# Mutating a minibinder against a GNAT acetyltransferase

A phenylalanine marked the site, sitting where a target loop became a strand and touching both a helix and a strand of the starting binder. The target was the GNAT domain of an N-acetyltransferase from Eubacteriales.

Target sequence: MRAIRKDLSDFKSYEFRIITNKEELWNKVADFAQNCSWKAGKSLAQKILESKFEEWERVIVAIENENIAGFCSFTKKDSIEDMEYTPYIGYMFVSELYRGERLSEGLIRVAINYAKKIGFNEVYIVSGEIGLYEKYGFVKIDEKYHNGSMEQIFVKKF

Starting minibinder, 66 residues: QEIERVLARLSPRMARLAREYLQEARRADPGISLRLFRDDPNDPNSFWVEATIDGEVPTYQFFKAQ

In silico complex, binder last:
Amino acid sequence: MRAIRKDLSDFKSYEFRIITNKEELWNKVADFAQNCSWKAGKSLAQKILESKFEEWERVIVAIENENIAGFCSFTKKDSIEDMEYTPYIGYMFVSELYRGERLSEGLIRVAINYAKKIGFNEVYIVSGEIGLYEKYGFVKIDEKYHNGSMEQIFVKKF
Amino acid sequence: QEIERVLARLSPRMARLAREYLQEARRADPGISLRLFRDDPNDPNSFWVEATIDGEVPTYQFFKAQ
Repeated sequence: MRAIRKDLSDFKSYEFRIITNKEELWNKVADFAQNCSWKAGKSLAQKILESKFEEWERVIVAIENENIAGFCSFTKKDSIEDMEYTPYIGYMFVSELYRGERLSEGLIRVAINYAKKIGFNEVYIVSGEIGLYEKYGFVKIDEKYHNGSMEQIFVKKF
Repeated sequence: QEIERVLARLSPRMARLAREYLQEARRADPGISLRLFRDDPNDPNSFWVEATIDGEVPTYQFFKAQ
């Protein structure tokens, strides 16, 4: 962990990890996603347990004091599979205990840095959220009706 | 110089914390590569550290004042 032992009341600190099935945290994230308040977390948990990730695909995890605070995926495809867009930031979730700490923005920042490192010039998000990803600099480029609701497709280019 | 540029934009308390963190990280692993950066150029009360060892995938630490 960090060399600083200063979990002082004067500041908060969050660790962000980019993980594969080679790490012990992999199964812990699956358990967390399975049991979190968001039903879609069970779908991500199943993907993690089945290890159906390509070599460059990842899960990104936000951590405070060894507690998982949130996660997202970084994958080739998302819920709407017959789209030409890639890569995706998906399964974005932040625990209610950490609301207002801007951890979703942090997860996105880490995902974008990873995307740049491995050679991507853009990332995509599929979401029904209005206003959220625009705030993080994403631009809506498409809409698709999927599973009974309108999904928006966003891109951030870099 | 990029580190010093970021430190200059942080509050005195956060700059001290960042310096201490970077010093401790370097002591613990002399081969570590560290980058200090900020989300919001106008927020003096938060910063990020990206840490890389031997070309491995980086880890990230985010600090903010309470």

All structures and outcomes here were predicted, not measured.

The binder's third strand ran beside the target's, pairing the backbones of binder Tyr60, Phe62 and Lys64 with target Phe16, Tyr14 and Lys12. Binder Trp48 lay against target Phe16, Gly106, Arg109 and Val110. Each trial mutated the baseline, the best design so far, and was compared with it.

## Trial 1: glutamate 20 to phenylalanine, glutamate 24 to aspartate, tyrosine 60 to arginine

Predicted affinity after these mutations: greatly reduced. No reliable pose emerged. Binder Tyr60 had covered target Val110 and Asn113, a patch perhaps unsuited to a charge.

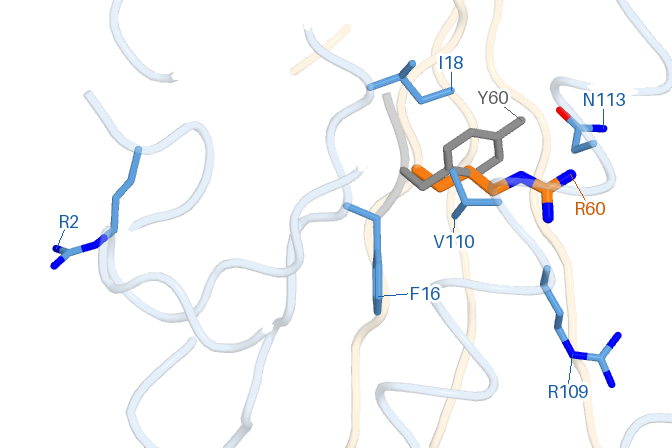
Tyrosine 60 to arginine near target Val110 and Asn113, with the old side chain gray, the new orange and target residues blue. These views use one predicted model apiece and draw its polar contacts as dashes; the text follows the consensus of the predictions, so the two can differ.

## Trial 2: glutamate 24 to aspartate, phenylalanine 62 to glycine, lysine 64 to glutamate

These mutations greatly weakened predicted binding, leaving the binder's placement uncertain. Glycine may have loosened the paired strand, and binder Glu64 reversed a charge that had attracted target Glu101.

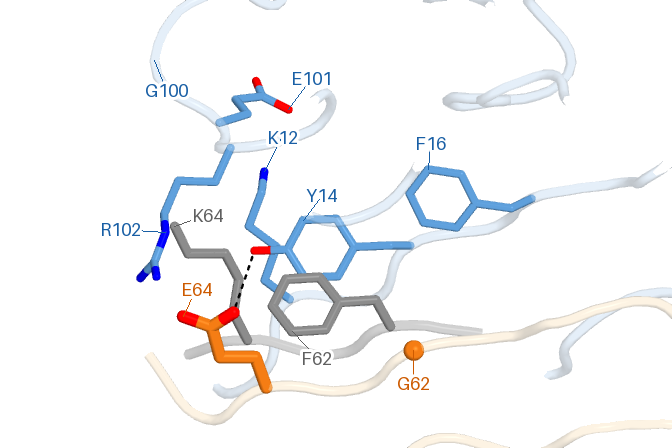
Lysine 64 to glutamate and phenylalanine 62 to glycine, near target Tyr14 and Glu101.

## Trial 3: glutamate 24 to leucine, tryptophan 48 to tyrosine, tyrosine 60 to methionine, lysine 64 to methionine

Basically, this set pushed modelled binding far downward. No trustworthy complex formed, possibly because both binder rings on target Val110 changed together.

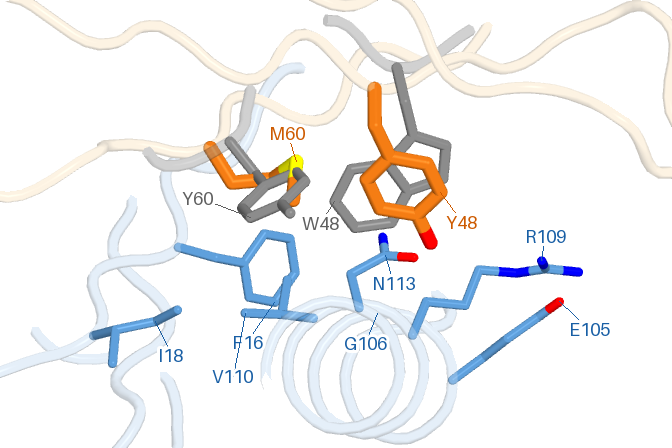
Tyrosine 60 to methionine and tryptophan 48 to tyrosine, near target Phe16 and Val110.

## Trial 4: arginine 27 to glycine, valine 57 to isoleucine, glutamine 61 to arginine

The prediction: about the same binding, so the baseline stood. Binder Ile57 preserved valine's hydrophobic contacts with target Ile18 and Tyr114. Binder Arg61 gained a salt bridge to target Glu15 but lost glutamine's hydrogen bond to Tyr14, perhaps an even trade.

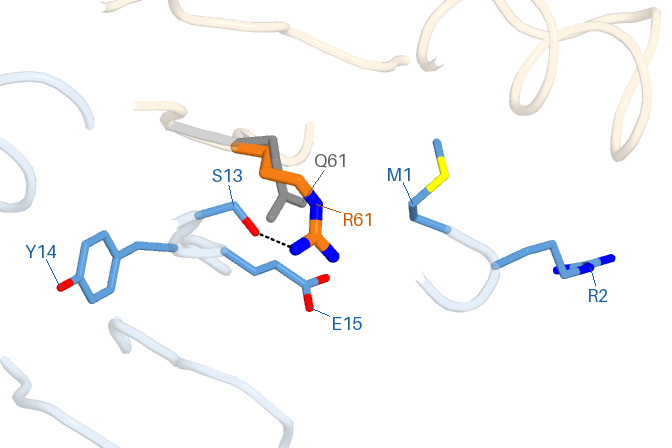
Glutamine 61 to arginine, near target Ser13 and Glu15.

## Trial 5: glutamate 20 to leucine, valine 57 to tyrosine, alanine 65 to tyrosine

Computed affinity after these mutations: reduced. Binder Tyr57 touched target Ile118 instead of Ile18, suggesting that a ring fitted poorly in valine's place. Binder Tyr65 reached target Phe11 without rescuing the set.

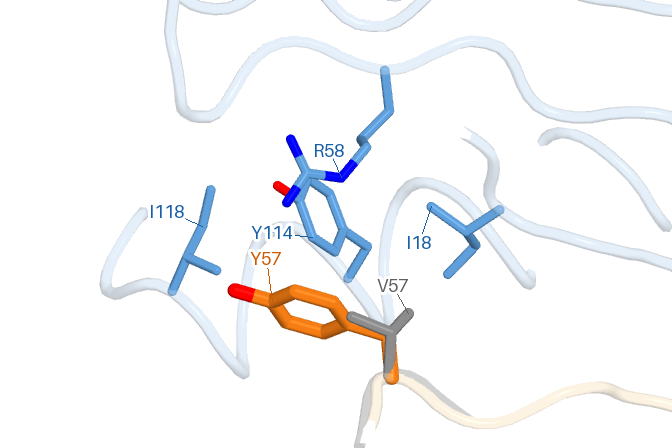
Valine 57 to tyrosine, near target Ile18, Tyr114 and Ile118.

## Trial 6: glutamine 61 to leucine, lysine 64 to arginine, alanine 65 to arginine

These mutations strengthened predicted binding and entered the baseline. Binder Leu61 rested on target Met1 and Glu15, while binder Arg65 and Glu50 formed salt bridges with target Asp10 and Lys117. Together, these gains apparently outweighed position 64's lost bridge to target Glu101.

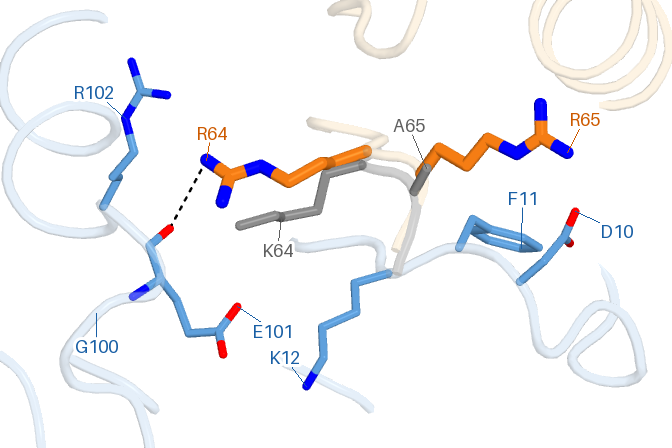
Lysine 64 and alanine 65 to arginine, near target Asp10 and Glu101.

## Trial 7: phenylalanine 37 to tyrosine, asparagine 45 to aspartate, phenylalanine 63 to lysine

Basically, this combination drove expected binding sharply downward. The pose shifted: binder Lys63 paired with target Lys12 and bridged to Glu101, while binder Thr59 met target Phe16 and Val110. Small threonine probably covered that patch poorly.

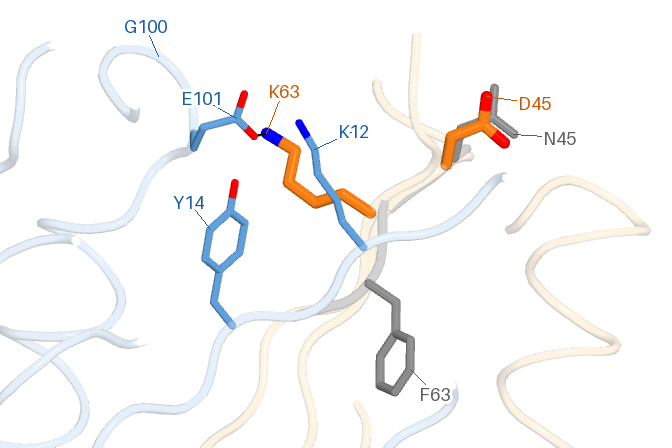
Phenylalanine 63 to lysine and asparagine 45 to aspartate, with target Lys12 and Glu101, the old binder overlaid on the new pose.

## Trial 8: aspartate 39 to asparagine, proline 58 to threonine, threonine 59 to tyrosine

The computed result: a much worse binder. Neutralizing binder position 39 removed its salt bridge to target Arg109, and binder residues 57 and 58 left target Ile18, Tyr114 and Lys117 less covered. Either loss could have mattered.

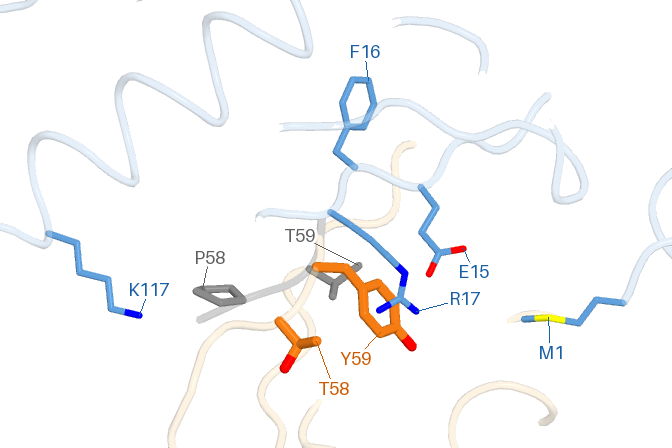
Threonine 59 to tyrosine and proline 58 to threonine, near target Arg17 and Lys117.

## Trial 9: valine 57 to phenylalanine, arginine 65 to methionine, glutamine 66 to alanine

Modelled affinity after these mutations: greatly reduced. A ring at binder position 57 again lost target Ile18, while the binder's tail gave up its bridge to target Asp10 and its contact with Lys12.

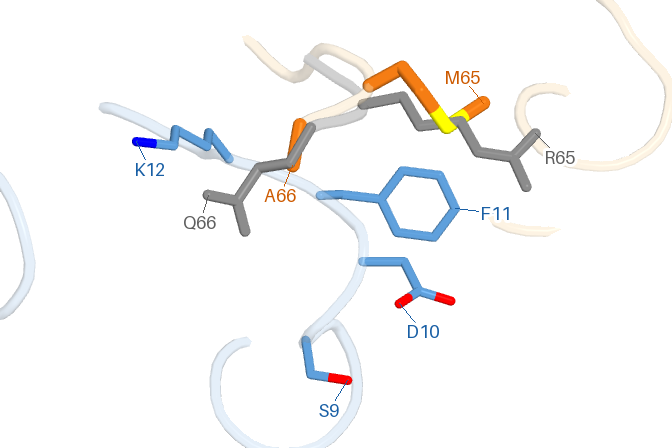
Glutamine 66 to alanine and arginine 65 to methionine, near target Asp10 and Lys12.

## Trial 10: arginine 13 to glutamate, tyrosine 21 to phenylalanine, threonine 59 to tyrosine, tyrosine 60 to phenylalanine

This set severely weakened predicted binding. Binder Glu13 replaced a salt bridge to target Asp10 with likely repulsion, and binder positions 21 and 60 lost target Ile4 and Ile18, respectively.

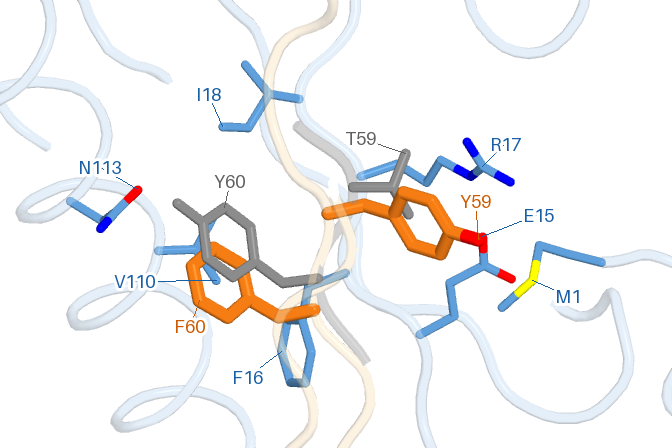
Tyrosine 60 to phenylalanine and threonine 59 to tyrosine, near target Arg17 and Val110.

## Trial 11: glutamine 1 to serine, alanine 51 to valine, valine 57 to threonine, phenylalanine 63 to lysine

Basically, these mutations pushed computed binding far downward. The pose shifted as in trial 7, again setting small binder Thr59 opposite target Phe16, and binder Trp48 came off target Val110.

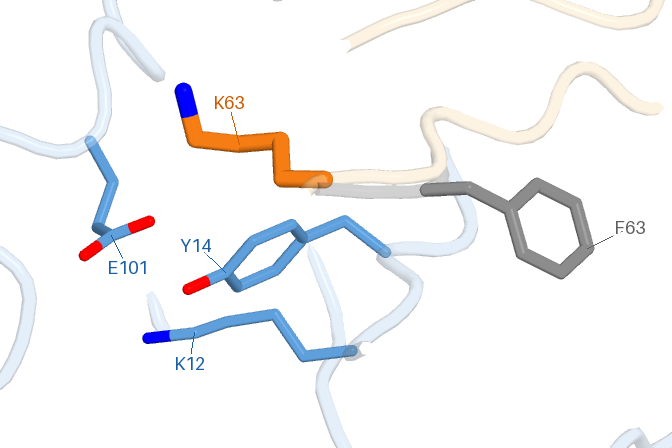
Phenylalanine 63 to lysine near target Lys12, the old binder overlaid on the new pose.

## Trial 12: valine 57 to phenylalanine, arginine 64 to aspartate, glutamine 66 to isoleucine

The prediction: a far worse binder. Binder Asp64 bridged to target Arg102, but binder positions 57 and 60 both lost target Ile18, plausibly a costlier change.

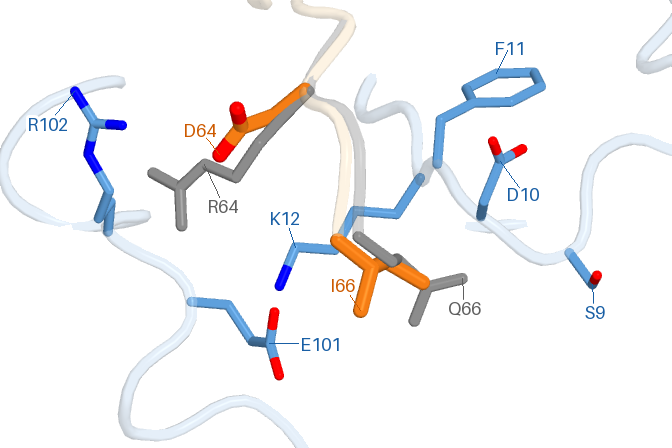
Glutamine 66 to isoleucine and arginine 64 to aspartate, near target Asp10 and Arg102.

## Trial 13: arginine 38 to leucine, aspartate 39 to asparagine, asparagine 45 to aspartate, threonine 59 to tyrosine

Predicted affinity after these mutations: improved, and all four joined the baseline. Binder Tyr59 lay against target Arg17, and binder Asn39 held target Arg109 through a backbone hydrogen bond instead of a salt bridge. Two of these mutations had appeared in trial 8, and the contacts did not clearly explain the gain here.

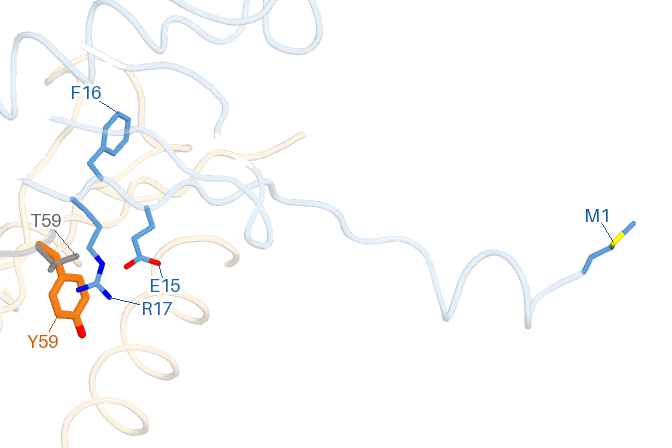
Threonine 59 to tyrosine, near target Glu15 and Arg17.

## Trial 14: proline 58 to leucine, tyrosine 60 to histidine, phenylalanine 62 to leucine

These mutations left modelled binding essentially unchanged and were not kept. Binder His60 and Leu62 preserved the backbone pairing, and histidine's ring still covered target Val110, which may have sufficed.

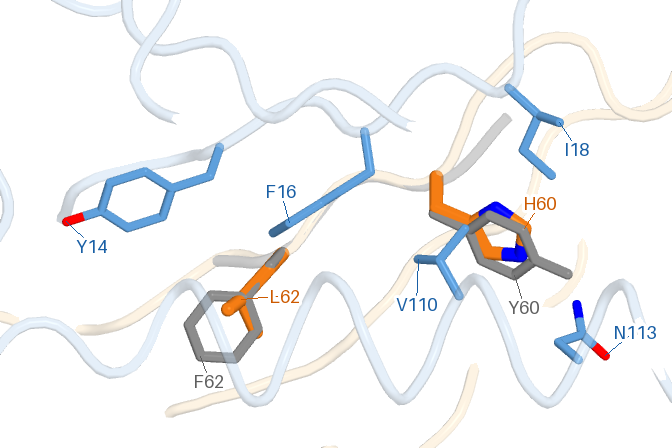
Tyrosine 60 to histidine and phenylalanine 62 to leucine, near target Tyr14 and Val110.

## Trial 15: arginine 13 to tyrosine, tyrosine 59 to glutamate, arginine 64 to glycine, arginine 65 to histidine

Basically, this set pushed expected binding downward. Binder Glu59 bridged to target Arg17 but sat near the like-charged Glu15. Binder positions 13 and 64 also lost salt bridges to target Asp10 and Glu101.

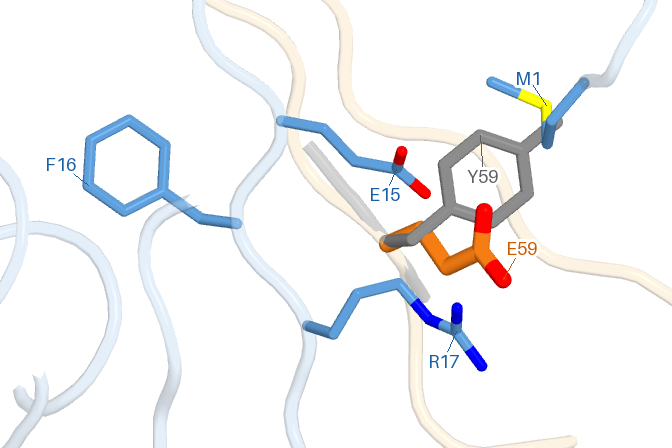
Tyrosine 59 to glutamate, near target Glu15 and Arg17.

## Trial 16: methionine 14 to alanine, proline 58 to threonine, phenylalanine 63 to lysine

The computed result: a better binder, and the new baseline. The strand slid by one residue, pairing binder Tyr59, Leu61 and Lys63 with target Phe16, Tyr14 and Lys12. The lysine also bridged to target Glu101, while binder Ala14 met target Phe11, which the replaced phenylalanine had touched.

The same lysine had accompanied shifts in trials 7 and 11, when binder position 59 was threonine. Tyrosine there probably made the shift worthwhile by keeping a ring on target Val110, although no trial isolated this.

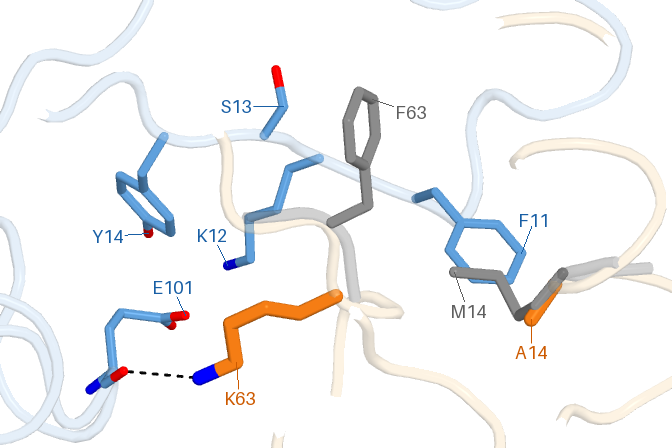
Phenylalanine 63 to lysine and methionine 14 to alanine, near target Phe11 and Glu101.

## Trial 17: aspartate 45 to alanine, tyrosine 59 to glutamine, phenylalanine 62 to valine, arginine 65 to aspartate

Expected affinity after these mutations: reduced. Binder Gln59 kept the pairing but offered target Val110 no ring, and binder Val62 fell short of target Ile4. Binder Asp65 bridged to target Lys12 but approached the negative Glu101.

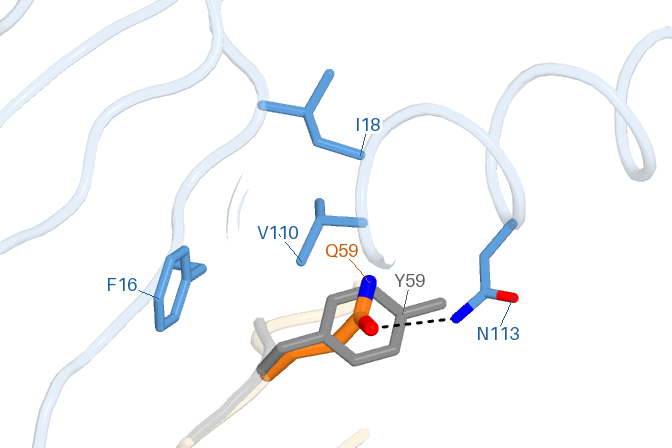
Tyrosine 59 to glutamine, near target Val110 and Asn113.

## Trial 18: aspartate 29 to proline, aspartate 40 to threonine, tyrosine 60 to histidine, arginine 65 to isoleucine

This combination greatly weakened predicted binding. Lost polar contacts offered a likely reason: binder positions 40 and 16 no longer bridged to target Arg102 and Asp7, and binder Ile65 lacked arginine's hydrogen bond to target Ser9.

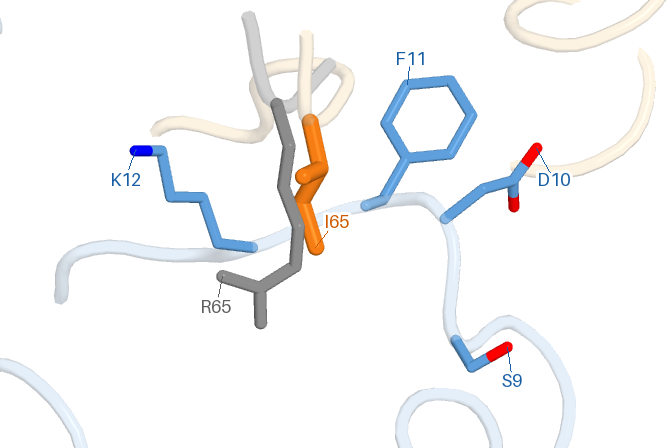
Arginine 65 to isoleucine, near target Ser9 and Asp10.

## The final design and what the target wanted

The best design came from trial 16, also carried the mutations of trials 6 and 13, and was predicted to bind far better than the start.

Final sequence: QEIERVLARLSPRAARLAREYLQEARRADPGISLRLFLNDPNDPDSFWVEATIDGEVTYYLFKRRQ

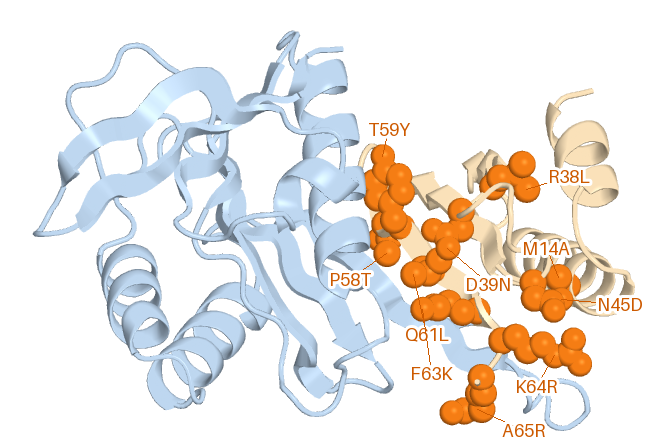
The final complex, with the target pale blue, the binder pale orange and side chains differing from the start as orange spheres.

Because mutations came in groups, preferences at single positions remained inferences. The predictions favored a binder strand paired along target Lys12 to Phe16, with a ring at binder position 59 over target Val110, a hydrophobic side chain at 61 against target Tyr14 and Phe16, and lysine at 63 facing target Glu101. Large aromatics, binder Trp48 and Phe62, covered the target helix and target Ile4, while nonpolar binder Ala14 and Leu17 met target Phe11.

Around this core, the predictions favored complementary charges: binder Arg13, Arg16, Arg64 and Arg65 along the target loop bearing Asp7 and Asp10, and binder Asp40 opposite target Arg102. They disfavored sets that put acids beside target Asp10, Glu15 or Glu101, glycine in the paired strand, or bulky rings at binder position 57 in the original pose, as well as strand shifts that brought no ring to target Val110.